Interviewer: The target is a chemotaxis protein from Rhodoblastus acidophilus: MTARPEGETDLASALERAAEALRLTSARLHRVETAISEVMRTSGGASLSHFADLQELDRSAQEVAGLADFIDQLGRRTPGAVMVDVAEAVRPLLLRDLARFLARHPTPAAAPSHAEDDDVFFAQG

The starting nanobody, numbered sequentially along its chain, is: EVQLVESGGGLVQAGGSLRLSCAASGRTEGIYLAGWFRQAPGKERTFVARIYVRSGRTYYADSVKGRFTISRDNAKNTVYLQMNSLKPEDTAIYYCAAGRAYDYSDETEYWGQGTQVTVSS

Predicted starting complex, target first:
Amino acid sequence: MTARPEGETDLASALERAAEALRLTSARLHRVETAISEVMRTSGGASLSHFADLQELDRSAQEVAGLADFIDQLGRRTPGAVMVDVAEAVRPLLLRDLARFLARHPTPAAAPSHAEDDDVFFAQG
Amino acid sequence: EVQLVESGGGLVQAGGSLRLSCAASGRTEGIYLAGWFRQAPGKERTFVARIYVRSGRTYYADSVKGRFTISRDNAKNTVYLQMNSLKPEDTAIYYCAAGRAYDYSDETEYWGQGTQVTVSS
Repeated sequence: MTARPEGETDLASALERAAEALRLTSARLHRVETAISEVMRTSGGASLSHFADLQELDRSAQEVAGLADFIDQLGRRTPGAVMVDVAEAVRPLLLRDLARFLARHPTPAAAPSHAEDDDVFFAQG
Repeated sequence: EVQLVESGGGLVQAGGSLRLSCAASGRTEGIYLAGWFRQAPGKERTFVARIYVRSGRTYYADSVKGRFTISRDNAKNTVYLQMNSLKPEDTAIYYCAAGRAYDYSDETEYWGQGTQVTVSS
């Protein structure tokens, strides 16, 4: 039994999970853009303002992907010994699925573990 | 759907080396995490090594640090475990695992069928 909540993990791992969440968001934005473009193409009703809006959506997806890359680089440069309380960090988030994704972490490598943690790939955060 | 296939196990003398491979096939987009676990007869599976495939950052169980090295070849969707200075207590079935996500609620772990490693005295 650890002295800390099971949501504590190294900062580098937390940053890598945050980067992955951003990549998932970017991929979702691209899927939405594709769906809208297809509807506009098949309906024949596209306007210049609709194309401008789609360009801004694509830009937003690229910006989110760029933030993911940046955060990933920060994680690669973060000392492995720096620990954070991810469970507390996600508490104010309104989107429950995002909070769960960010708080769920790979089984700790060097910390004390329970037998249950040892036989699963992801531990509860 | 992702399928993981391990290979490279076998019988080896103590002090020897083996290299395990784990090849991923199917819908491999979204795999961002991979690792190795092992299970000795009658015991629970235990963590061996883990790698974040994009960054290359690695983590090891204390019992294998300095002897085992995990690596990846993203072009081949393959993860390796180089095992050196093997000991009889390393005898186990070694399983590859991967973490994959399409979105926040669709994070899934996949497991291979395992490859036997036997280290004789």

Designer: All structures and binding changes here are a computational model's predictions, not measurements.

Interviewer: The first step makes the nanobody replacements Y32H, G99L and Y104F. What do the old residues touch?

Designer: Y32, in CDR1, hydrogen-bonds to target R17 and lies against E20 and F122. In CDR3, G99 grazes target F121 and F122, while Y104 sits among target A21, L24, D97, L98 and F101 and hydrogen-bonds to T25. The trio is predicted to strengthen binding and becomes the template for further steps. H32 keeps only target E20, L99 meets F122, and F104 retains its neighbours without the hydrogen bond. That largely nonpolar patch may suit a plain ring, though no replacement is tested alone.

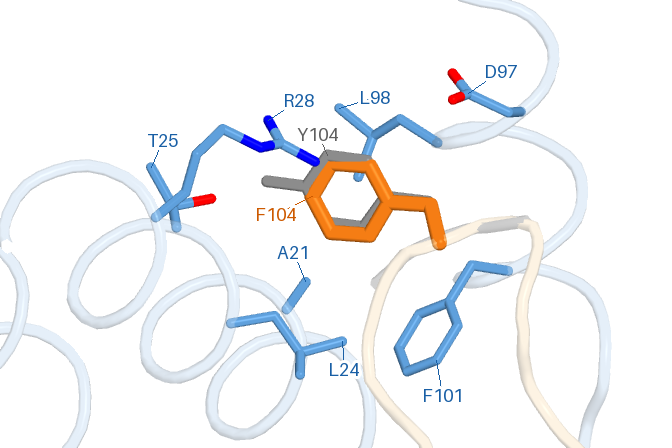
Y104F near target L24, T25 and F101, with the old side chain gray, the new one orange and target residues blue. Each close-up shows one of several predicted models, with close polar atoms joined by dashes; the text follows the consensus of the predictions, so the two can differ.

Interviewer: What about R100A and D103S in CDR3?

Designer: R100 has no lasting contact, and D103 forms a salt bridge with target R28. This is a better predicted binder and the new template. A100 stays free, S103 brushes target L24 and F101, and the binder's A101 gains contact with F101. Smaller side chains may let the loop settle closer.

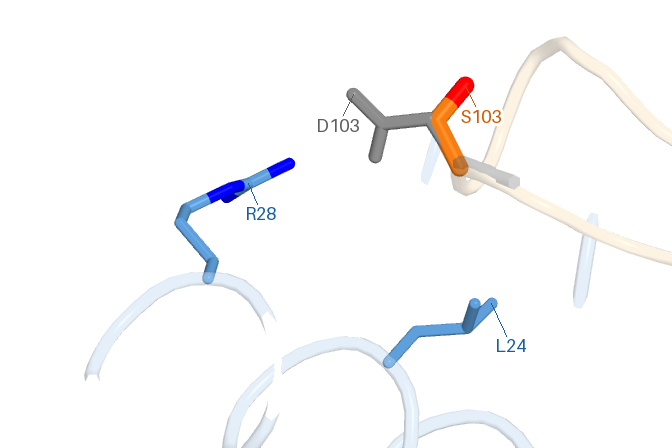
D103S beside target L24 and R28.

Interviewer: Next come L33G, S103F and F104H.

Designer: L33, in CDR1, rests on target P106 and F122; S103 borders the patch F104 fills. The combination is predicted to weaken binding greatly, so the template stays. No reliable pose emerges, but a polar histidine could suit that patch poorly.

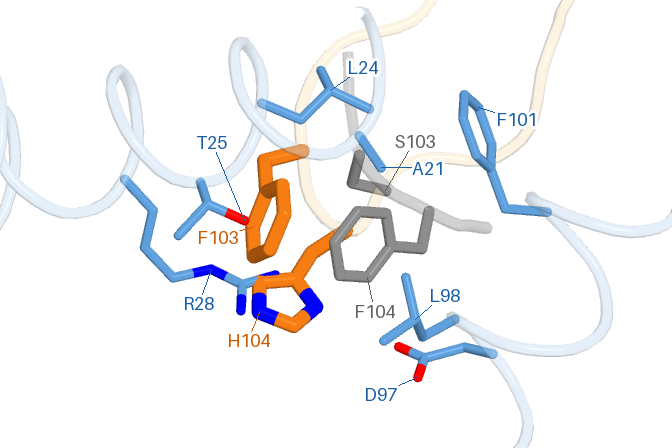
F104H and S103F, laid onto the template's pose, near target L24, R28 and F101.

Interviewer: And S103D with F104I?

Designer: Both old residues touch target L24 and F101, the serine only lightly. The result is a poorer predicted binder and is dropped. D103 pairs with target R28 and R31, and I104 keeps the ring's neighbours, but the binder's A101 loses target F101. Added salt bridges evidently guarantee nothing.

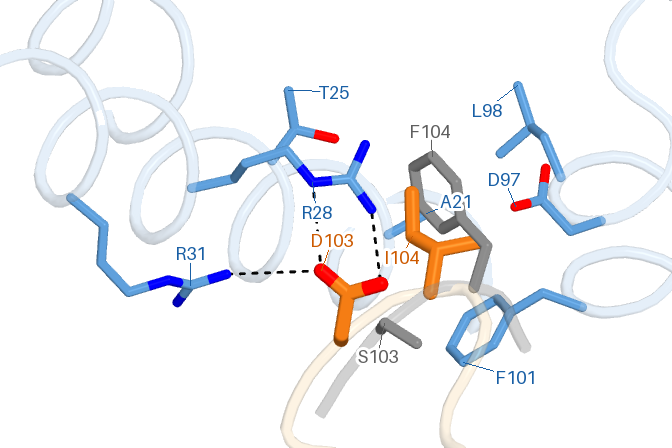
F104I and S103D near target R28, R31 and F101.

Interviewer: How do R50V, Y59K and A98V fare?

Designer: In CDR2, R50 skims target S13, and Y59 hydrogen-bonds to target D10 and S13. A98, in CDR3, has no regular partner. The set is predicted to be very damaging and is discarded. Both valines reach target F122 and K59 pairs with D10. The binder's R57 turns toward target D10 and E16, giving up backbone bonds to G75 and T78, which may be the cost.

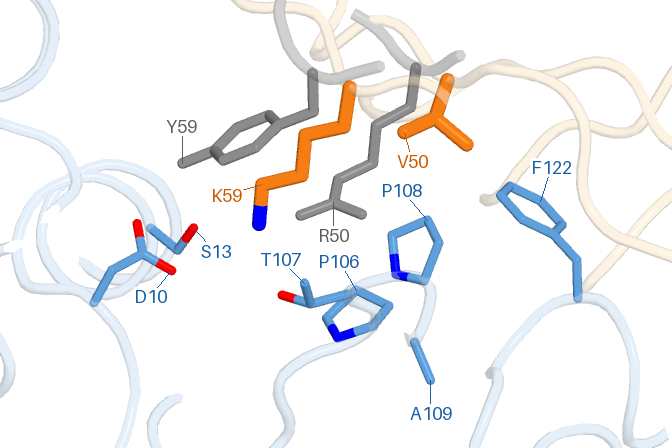
Y59K and R50V near target D10, S13 and F122.

Interviewer: What happens with A34M and Y52F?

Designer: A34, in CDR1, just reaches target F122. Y52, in CDR2, lies on target S13 and E16 and hydrogen-bonds to S13. The pair is predicted to diminish binding and is left behind. M34 finds no partner, F52 lacks the hydrogen bond, and the binder's R54 loses its salt bridge to target E20. This polar surface may need a polar group at 52.

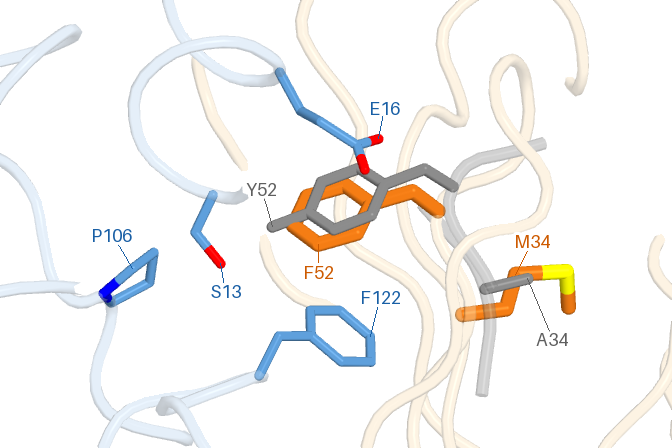
Y52F and A34M near target S13, E16 and F122.

Interviewer: Take S55G and R57Y, both in CDR2.

Designer: S55 hydrogen-bonds to target E16 and touches D72. R57 rests on target A12 and bonds to the backbone of G75, R76 and T78. Predicted binding weakens sharply, and the template stands. The nanobody shifts, G55 bonding to target R76 and Y57 moving to D10, A12 and E16. Tyrosine probably cannot reproduce arginine's several bonds where the helix ends.

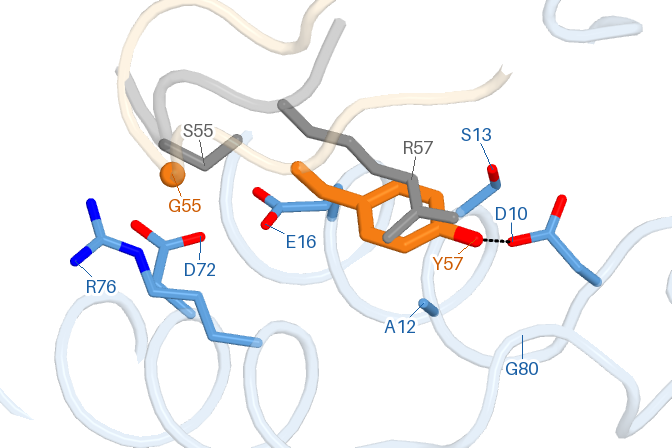
R57Y and S55G near target D10, E16 and R76.

Interviewer: What of L33N and T108R?

Designer: L33 lies against target P106 and F122, while T108, in CDR3, holds no steady contact. These replacements are predicted to boost binding and are carried into the template. N33 only grazes target E16 and P106, and R108 is unengaged. The pose changes, however, bringing framework F37 onto target T107 and A110, and F47 onto T107. That new seating may explain the gain.

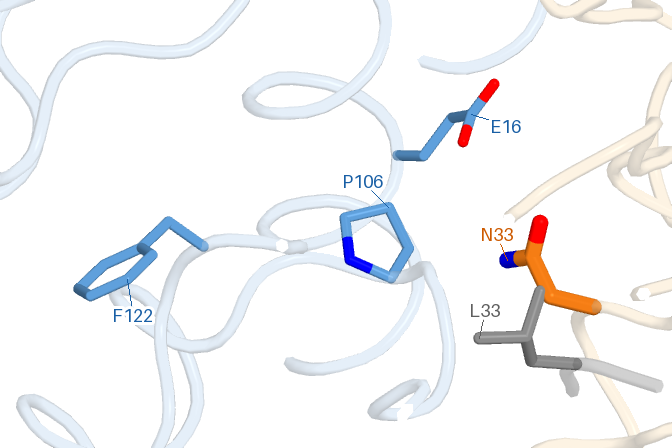
L33N near target E16, P106 and F122.

Interviewer: Now A101L and S105N, in CDR3.

Designer: A101 nestles against target L24 and F101; S105 brushes target D97. This variant is a much poorer predicted binder and is set aside. L101 adds target E20 and N105 hydrogen-bonds to D97, but the nanobody moves, and its F37 loses target T107 and P108. Extra bulk may lever it out of position.

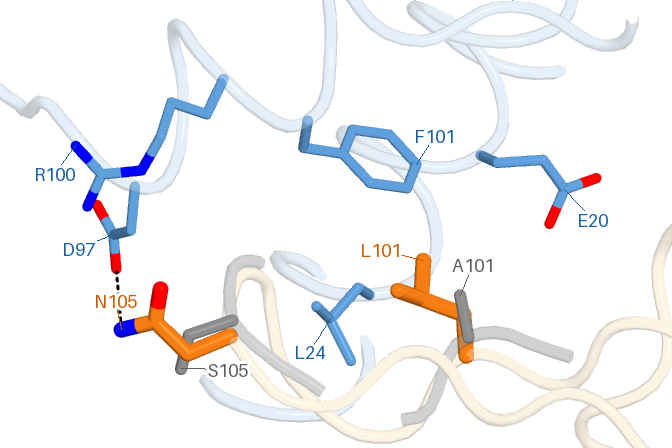
A101L and S105N near target L24, D97 and F101.

Interviewer: How about R50N with Y52F?

Designer: In this template, R50 forms a salt bridge with target E16 and hydrogen-bonds to S13 and T107. Y52 hydrogen-bonds to target E20, R23 and D72. The step is predicted to diminish binding severely and is not kept. In a shifted pose, N50 only touches target T107, and F52 lies on E16 and P106. Losing both sets of polar bonds is the likely cause.

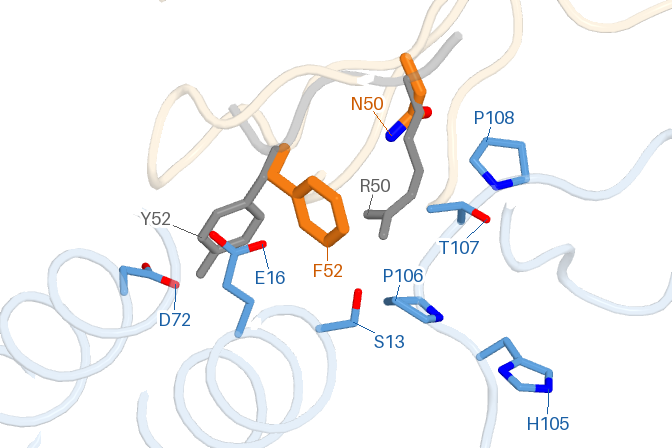
Y52F and R50N near target E16, D72 and T107.

Interviewer: And N33V, Y52N and R57N?

Designer: N33 skims target E16 and P106, Y52 bonds to E20, R23 and D72, and R57 holds the target backbone around R76. The three are predicted to be tolerated, with no clear gain, so the template remains. V33 makes little contact, both asparagines hydrogen-bond to target E16, and N57 also bonds to R76. These substitute bonds may offset the losses.

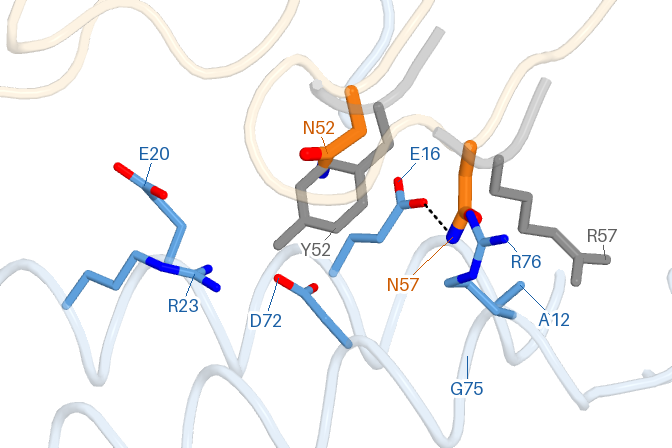
R57N and Y52N near target E16, D72 and R76.

Interviewer: What follows from R57A and E107W?

Designer: R57 supplies those backbone bonds, and E107, in CDR3, forms salt bridges with target R17 and R104. The pair is predicted to be highly damaging and is dropped. The model finds no dependable pose. Neither new side chain can plausibly replace the lost polar links.

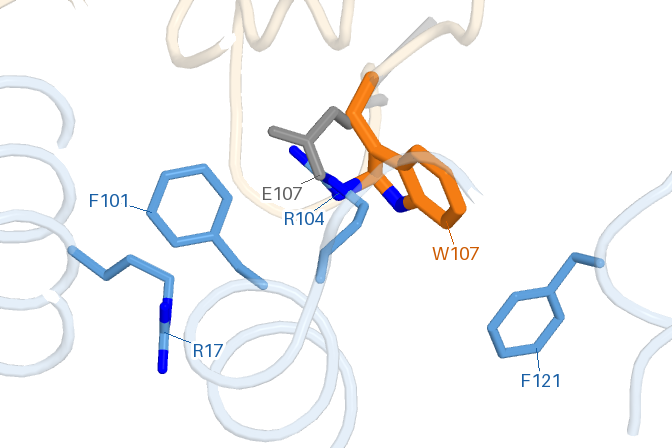
E107W near target R17, F101 and R104.

Interviewer: Consider Y59F, L99Y and S103Y.

Designer: Y59 now hydrogen-bonds to target E16, L99 rests on P106, and S103 lightly touches L24 and F101. Predicted binding falls steeply, leaving the template unchanged. With no trustworthy pose, the lost hydroxyl at 59 and crowding in CDR3 are only possible causes.

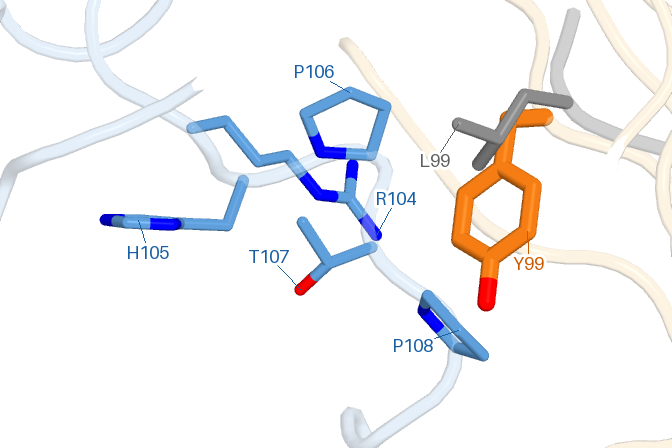
L99Y near target R104, P106 and P108.

Interviewer: What do N33G, R54P and R57F do?

Designer: N33 has only glancing contacts. R54, in CDR2, pairs with target E20 beside the like-charged R23, and R57 bonds to the target backbone. They yield a far poorer predicted binder, which is discarded. G33 is unengaged, P54 touches only target R23, and F57 grazes E16 and R76. The pose slips, and both framework phenylalanines leave target T107, perhaps because CDR2 has lost polar anchors.

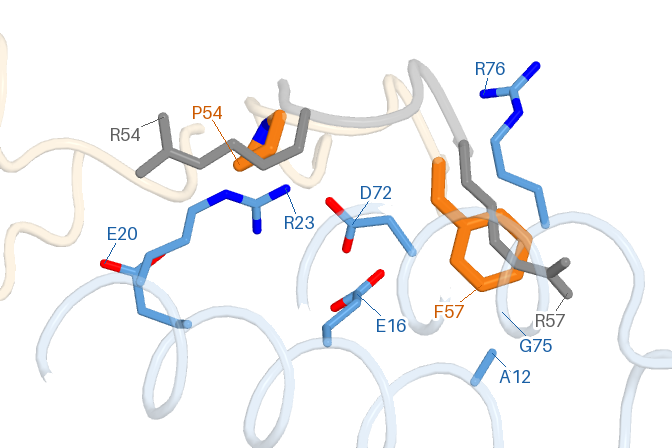
R57F and R54P near target E20, R23 and R76.

Interviewer: And R54K with S55Q?

Designer: R54 pairs with target E20, and S55's backbone bonds to target R76. Predicted binding is essentially unchanged, so the template holds. K54 preserves the salt bridge and Q55 leans on R76, suggesting that either positive side chain serves at 54.

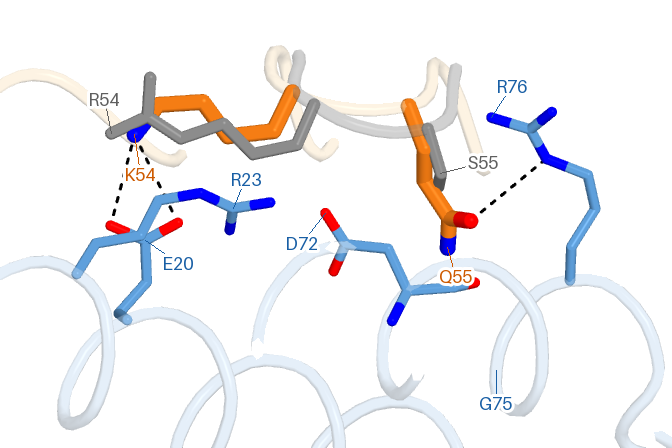
R54K and S55Q near target E20, R23 and R76.

Interviewer: Then Y52W, Y59V and L99Y?

Designer: Y52 bonds to target E20, R23 and D72, Y59 to E16, and L99 touches P106. The set is predicted to weaken binding heavily and is not adopted. W52 bonds to target E16, but V59 and Y99 lose contact, and the framework slides off T107. Those losses may outweigh the new bonds.

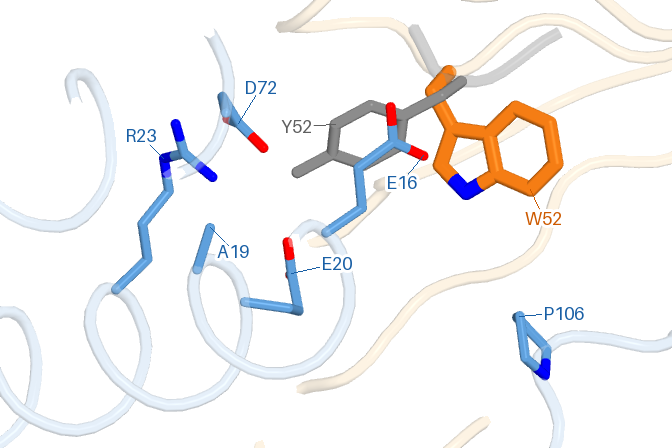
Y52W near target E16, E20 and D72.

Interviewer: What about Y52K, L99T and E107K?

Designer: Y52 and L99 have those same partners, and E107 bridges target R17 and R104. The replacements are predicted to be severely damaging and are not kept. No credible pose results, though lysine at 107 would presumably repel both arginines.

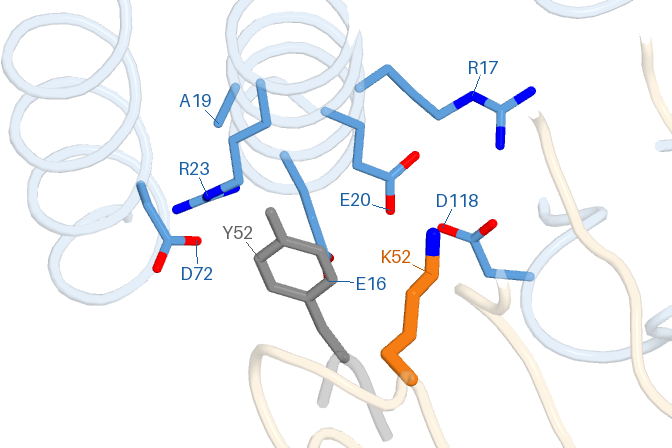
Y52K near target E20, R23 and D72.

Interviewer: Which design comes out best overall?

Designer: The one carrying Y32H, L33N, G99L, R100A, D103S, Y104F and T108R. It is a far better predicted binder than the start, with a confidently modelled interface: EVQLVESGGGLVQAGGSLRLSCAASGRTEGIHNAGWFRQAPGKERTFVARIYVRSGRTYYADSVKGRFTISRDNAKNTVYLQMNSLKPEDTAIYYCAALAAYSFSDEREYWGQGTQVTVSS

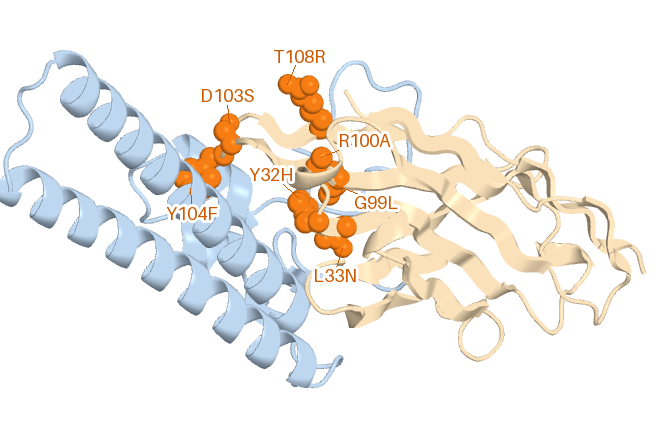
The whole final complex, with the target pale blue, the binder pale orange and side chains differing from the start as orange spheres.

Interviewer: What does this target want from a binder?

Designer: The predictions favor a polar CDR2: R50 toward target E16 and T107, a positive residue at 54 toward E20, and hydrogen-bonding side chains at 52, 57 and 59. Tyrosine at 52 and arginine at 57 serve well, and asparagines there are tolerated in one combination.

In CDR3, they favor phenylalanine at 104 against target L24, L98 and F101, small residues at 101 and 103, leucine at 99 on P106, and acidic E107 and E109 facing R104, with E107 also reaching R17. Framework F37, F47 and W111 supply rings that cover the target loop from T107 to A110.

They disfavor bulky rings at 99 and 103, glycine at 33, stripping CDR2 of polar groups, and removing the negative charge at 107. Because every step combines replacements, each single-position preference remains an inference.